Designing a minibinder against anaphase-promoting complex subunit 10

The target was anaphase-promoting complex subunit 10 from Schizosaccharomyces pombe.

Target sequence: MAQIRQEALKKQKSETQKSTEGFVDIGNLAQWTCSSEKSGFPIRLVRDDNIDTYWQSDGSQPHTIHIKFVKRVSIKYVSMYLQYTLDESYTPSTLRISAGTGFQDLEIVTTVQVEEPTGWVHVPVGDFGRNGLLDVHLIQIKILANHQSGKDSHVRLIKIYAPEIEQPAIAVDEIPYTSLQFISRNQLR

Starting binder sequence: NNYKNMSPAERKKFKKEMYKNFQDNYKKGTALLAKARKDPKYSKQLVEDLEDILIMIQAILSRGLNESLLSDNLDDILEQTKEIFDEFAALQ

All structures and changes in binding described here were computed predictions, and none was checked by experiment.

1. The first mutant, K35E/E51D/I53V, had about the same predicted affinity as the starting binder. On the binder's second helix, E51 had only grazed target R96, whereas the shorter D51 formed a salt bridge with it. Binder positions 35 and 53 made no lasting contact before or after. Elsewhere, binder K44 gained a hydrogen bond to the backbone of target Q104, and binder D76 traded its hydrogen bond to target S60 for a salt bridge with target K151. The new contacts brought no net benefit, and the starting design remained the running best.

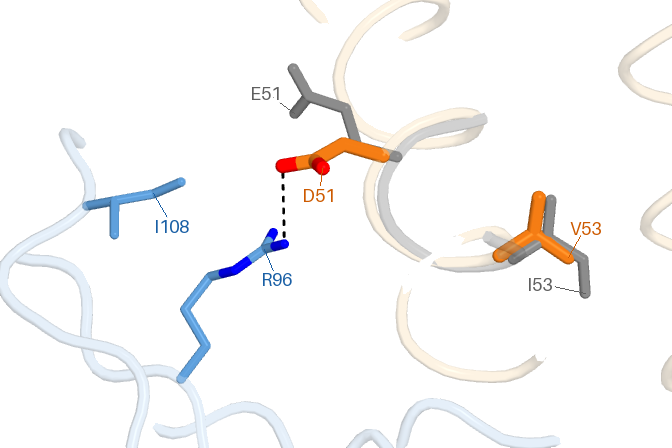
Binder swaps E51D and I53V with target R96 and I108; in the close-ups, old side chains are gray, new ones orange and target residues blue. These views use one predicted model apiece and draw its polar contacts as dashes; the text follows the consensus of the predictions, so the two can differ.

2. With I55L/N73D, predicted affinity was far lower. Binder I55 had rested against L144 on a target strand. N73, on the binder's third helix, had hydrogen-bonded to target Q61 and the backbone of S149 and G150, and lain against target K151. The mutant could not be placed reliably, so its contacts were unknown. Aspartate lacks the hydrogen-bond donor of asparagine, a plausible cause, though the reshaped side chain at 55 may also have mattered. Neither swap was kept.

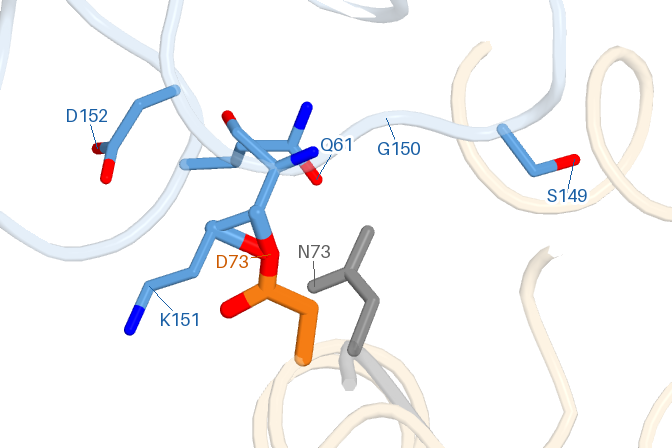
Binder swap N73D with target Q61, S149, G150, K151 and D152.

3. F14K/E51D/I60L gave higher predicted affinity and became the running best. Binder D51 again formed a salt bridge with target R96, and L60, on the second helix, settled against target S149, where I60 had made no stable contact. Binder position 14 stayed out of the interface. Binder M56 gained packing against target P62, while binder N66 lost its hydrogen bond to the target Q148 backbone and binder L69 left target S149. Since the same salt bridge had appeared in mutant 1 without a gain, it could not simply be given the credit.

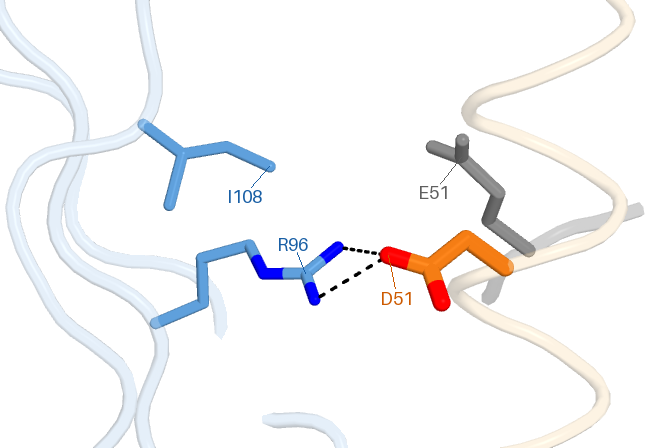
Binder swap E51D with target R96 and I108.

4. Predicted affinity was higher with L60A/L74A/E83D, and all three swaps were carried forward. Trimming binder L60 to alanine removed its contact with target S149, and positions 74 and 83 on the third helix had no lasting contact in either form. Binder R63 newly lay against target Q148. A small adjustment of the helices may have helped, but the contacts did not clearly explain the gain.

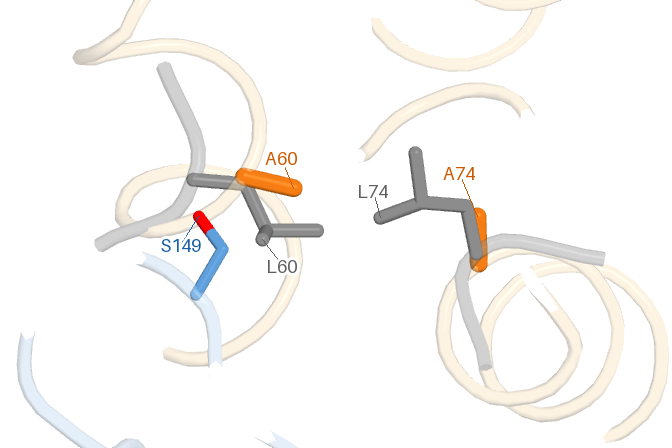
Binder swaps L60A and L74A with target S149.

5. The mutant D51E/A59S/N73D had far lower predicted affinity than the running best and was dropped. Binder E51 lost the salt bridge to target R96, only brushing it and I108. Binder D73 still lay against target K151 but lost the hydrogen bond to target Q61, while binder S59, like the alanine before it, touched the target only lightly. The salt bridges from binder E48 and D76 to target K142 and K151 also disappeared. These polar losses probably outweighed new contacts with target T94 and H147.

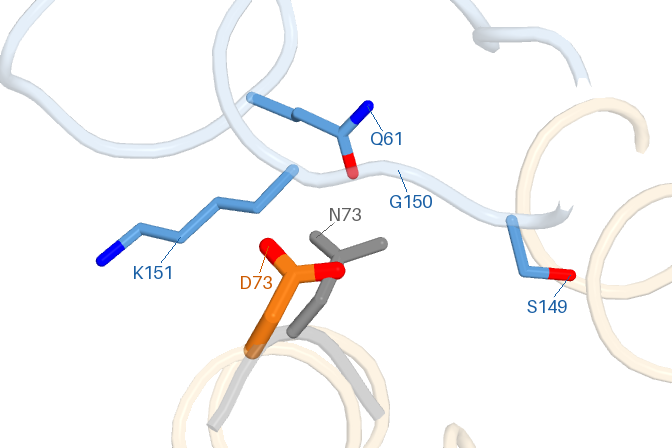
Binder swap N73D with target Q61, S149, G150 and K151.

6. For A34E/D51E/I55V, predicted affinity was lower, so the running best stood. Binder E51 again failed to bridge to target R96, although binder E48 now did. The smaller binder V55 still reached target L144, and binder position 34 stayed clear of the target. Binder N73 lost its hydrogen bond to target Q61, and binder R63 moved from target Q148 to the N146 backbone. Glutamate and aspartate share a charge, so their different contacts at 51 presumably reflected length and geometry.

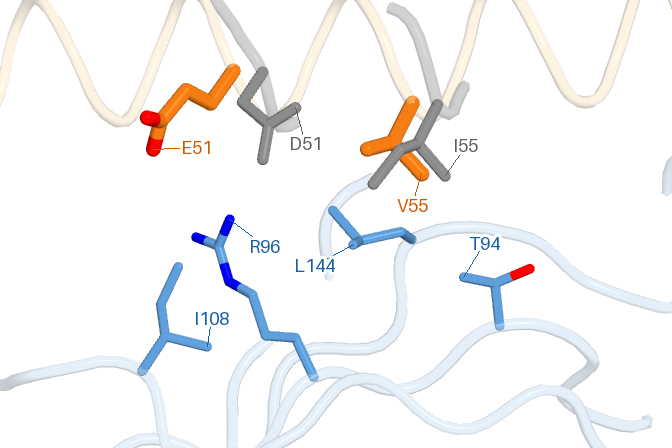
Binder swaps I55V and D51E with target T94, R96, I108 and L144.

7. E48Q/D51E/N73D made predicted affinity far lower and was discarded. In the running best, binder E48 had paired with target K142 and leaned on target I108, binder D51 had paired with target R96, and binder N73 had hydrogen-bonded to target Q61. No trustworthy arrangement emerged for the mutant. Removing the charge at 48 while disturbing the other two positions may have weakened the hold on both the target's strands and its loops.

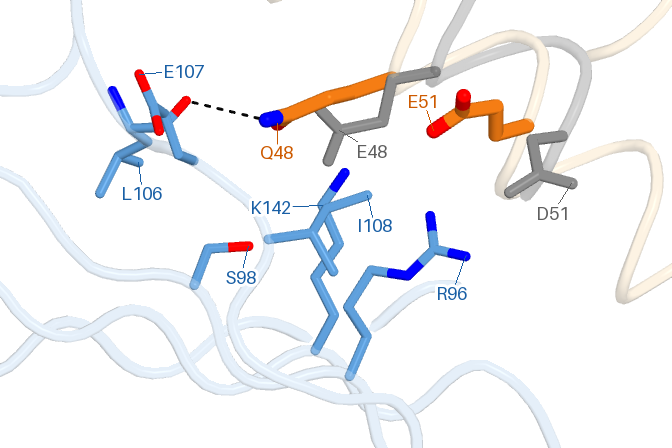
Binder swaps E48Q and D51E with target residues including R96, I108 and K142.

8. Q58K/A60L had slightly higher predicted affinity and became the running best. Position 58 on the binder's second helix made no lasting contact as either residue, and the restored L60 only skimmed target S149. The contacts offered little explanation for the small gain. Leucine at 60 had now been both removed and added in improved mutants, so its own contribution was uncertain.

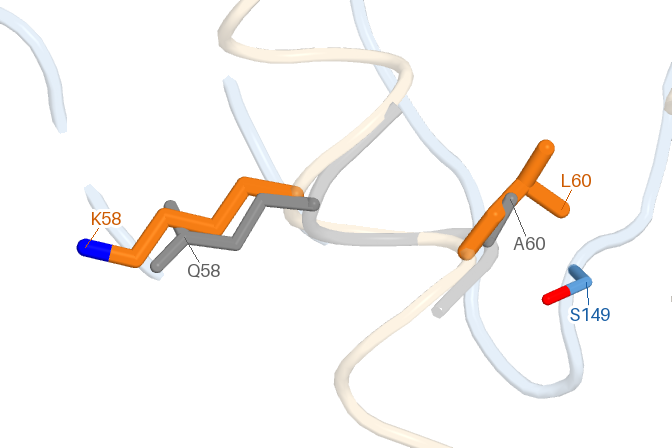
Binder swaps A60L and Q58K with target S149.

9. With D52L/R63N/N73D, predicted affinity was far lower, and the swaps were not kept. Binder D52 had formed salt bridges with target R96 and K142 and lain against target L144. Binder R63 had rested on target Q148, and binder N73 had hydrogen-bonded to target Q61 and the S149 backbone. The mutant's placement was too uncertain to read. Leucine cannot pair with basic side chains, a likely cost, but N73D had accompanied large losses without it.

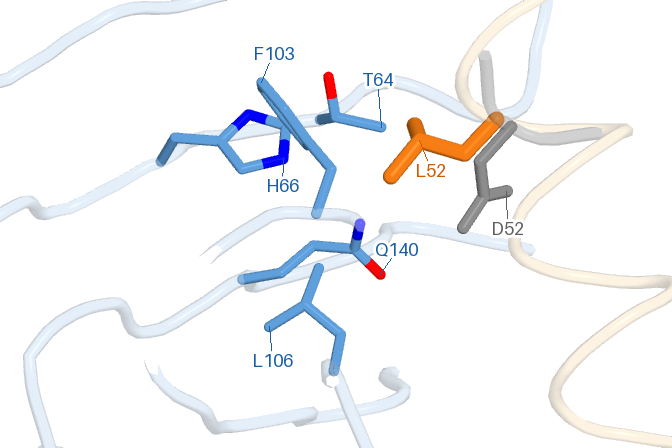
Binder swap D52L, with the old binder overlaid on the new pose, and target T64, H66, F103, L106 and Q140.

10. I55V/N73E/D76E came out far lower in predicted affinity and was set aside. Binder V55 stayed against target L144. Binder E73 hydrogen-bonded to target S149 but gave up the asparagine's contacts with target Q61 and K151. Binder E76 kept the salt bridge to target K151 and added a hydrogen bond to target S60, and binder R63 and S68 gained hydrogen bonds too. These additions did not rescue the mutant, which suggested that the particular fit of N73 mattered more.

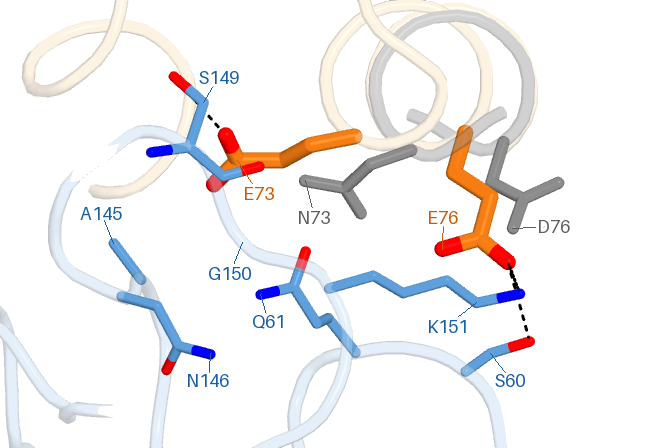
Binder swaps N73E and D76E with target residues including S60, Q61, S149 and K151.

11. The swaps I55V/A59D/R63K lowered predicted affinity and were not adopted. Binder V55 still met target L144, binder D59 pressed against target A145, and binder K63 hydrogen-bonded to target S149 in place of arginine's packing on target Q148. Valine offers less nonpolar surface than isoleucine, and a carboxylate beside alanine may shed water without gaining a charged partner. Either could have contributed, but neither was tested alone.

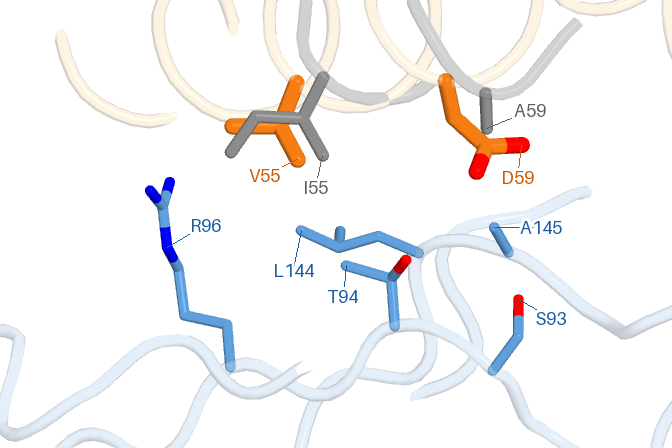
Binder swaps I55V and A59D with target S93, T94, R96, L144 and A145.

12. M18I/Y19F/R63E left predicted affinity essentially unchanged, and the running best stood. Positions 18 and 19, on the binder's first helix, had no stable contact with the target. Binder E63 lay against target Q148 just as arginine had. That the charge could be reversed suggested this contact relied on the side chain's carbon stem more than on its tip.

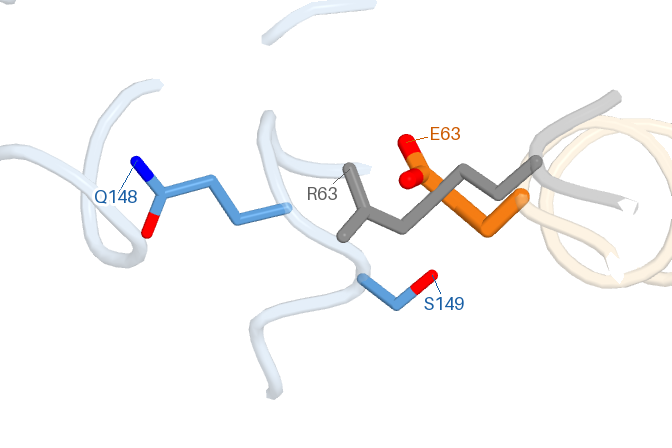
Binder swap R63E with target Q148 and S149.

13. For N5G/S62A/R63E, predicted affinity was about the same, and nothing was carried forward. Binder position 5, in a loop, and position 62, on the second helix, did not engage the target before or after. Binder E63 again rested on target Q148, supporting the view that this position tolerated either charge.

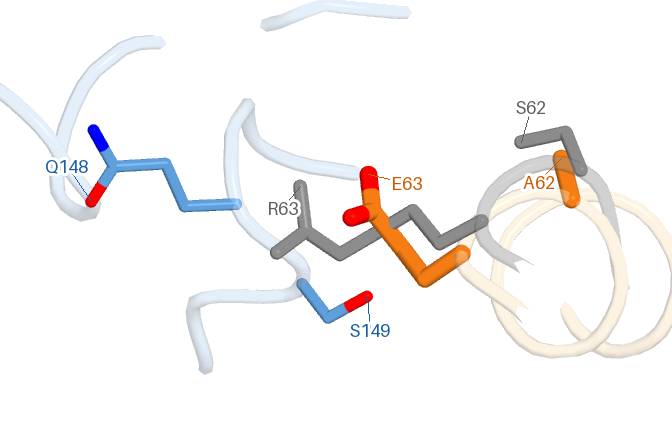
Binder swaps R63E and S62A with target Q148 and S149.

14. N25D/L60I/R63E roughly matched the running best in predicted affinity and did not replace it. Binder I60 skimmed target S149 as leucine had, binder E63 stayed on target Q148, and binder position 25 remained outside the interface. Binder S68 gained a hydrogen bond to target S149, while binder D76 lost its salt bridge to target K151. Either these changes offset each other or neither counted for much.

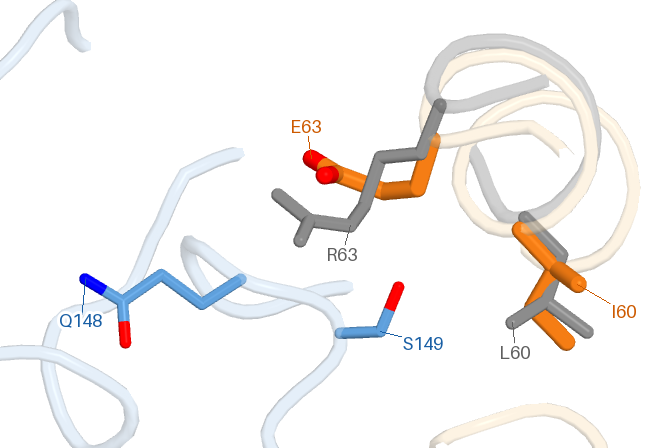
Binder swaps R63E and L60I with target Q148 and S149.

15. With L60S/N73W/Q80W, predicted affinity was far lower, and the mutant was dropped. Binder N73 had hydrogen-bonded to target Q61 and the S149 backbone, and binder Q80 to the target Q61 backbone, while binder L60 had made only a glancing contact. The mutant had no dependable modelled position. Bulky tryptophans probably could not reproduce the amides' hydrogen bonds and may have crowded the target's loops.

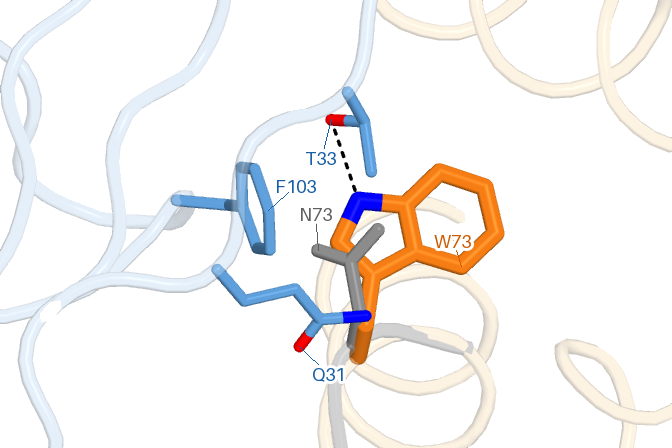
Binder swap N73W, with the old binder overlaid on the new pose, and target Q31, T33 and F103.

16. N25D/R63E/F88I produced no clear change in predicted affinity and was not kept. Binder E63 only brushed target Q148 and S149, and binder positions 25 and 88 made no lasting contact. On the binder's first helix, Y26 gained a hydrogen bond to target N186 and L33 met target R185, but binder R37 also came near the like charge of R185. These mixed contacts near the end of the target chain brought no evident advantage.

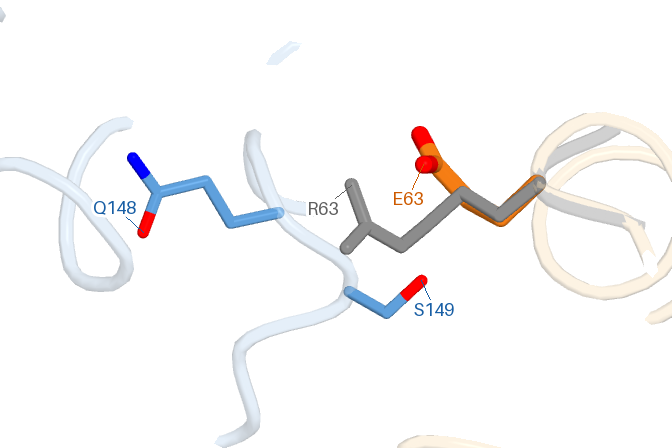
Binder swap R63E, with the old binder overlaid on the new pose, and target Q148 and S149.

17. The mutant E48H/D51Y had lower predicted affinity, leaving the running best in place. Binder H48 lay against target I108 instead of pairing with target K142, and binder Y51 rested on target R96 and I108 with no salt bridge. Binder K44 lost its hydrogen bond to the target L106 backbone but gained packing on target E107, and binder I55 reached target T94. Added packing apparently did not make up for the lost charge pairs.

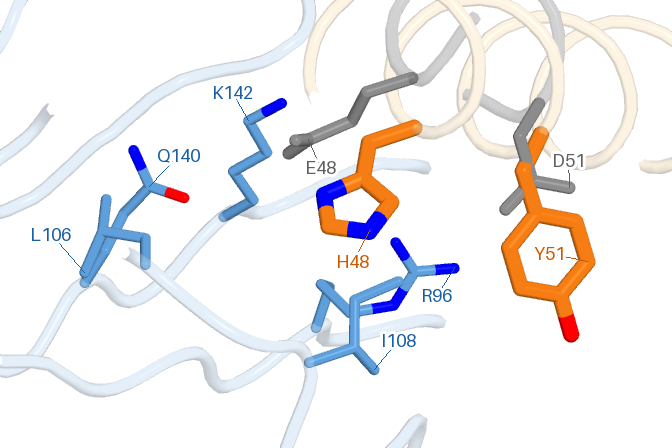
Binder swaps D51Y and E48H with target R96, L106, I108, Q140 and K142.

The best design overall was mutant 8, which differed from the start by F14K/E51D/Q58K/I60L/L74A/E83D. Its predicted affinity was far higher than that of the starting binder, and its interface was modelled with confidence.

Final binder sequence: NNYKNMSPAERKKKKKEMYKNFQDNYKKGTALLAKARKDPKYSKQLVEDLDDILIMIKALLSRGLNESLLSDNADDILEQTKDIFDEFAALQ

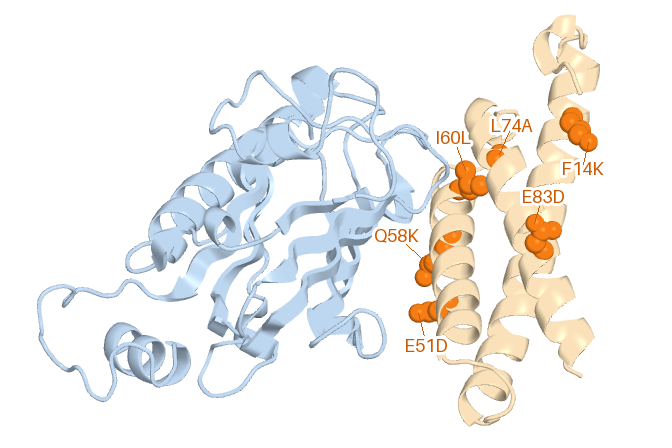
The whole final complex, with the target pale blue, the binder pale orange and side chains that differ from the start as orange spheres.

The predictions favored an acidic face on the binder's second helix, set against the target's basic strand residues: E48 paired with target K142, D51 with target R96, and D52 with both. At 51, aspartate made a salt bridge that glutamate and tyrosine did not. Alongside, they favored nonpolar binder I55 and M56 over target L144, with M56 also covering target Q61 and P62. Binder K44 supplied a positive charge for target E107 and a hydrogen bond to the target L106 backbone. On the third helix, the favored residues were the neutral amides N73, bonding to target Q61 and the S149 backbone, and Q80, bonding to the target Q61 backbone, with acidic D76 beside target K151.

Binder position 63 accepted arginine or glutamate, and position 60 showed no firm preference among alanine, leucine and isoleucine. The predictions argued most strongly against replacing binder N73, since every mutant with an acid or tryptophan there had far lower predicted affinity. They also disfavored mutants that removed the acids at 48, 51 or 52, or exchanged I55 for valine or leucine. Because every mutant combined swaps, these preferences remained inferences about the individual positions.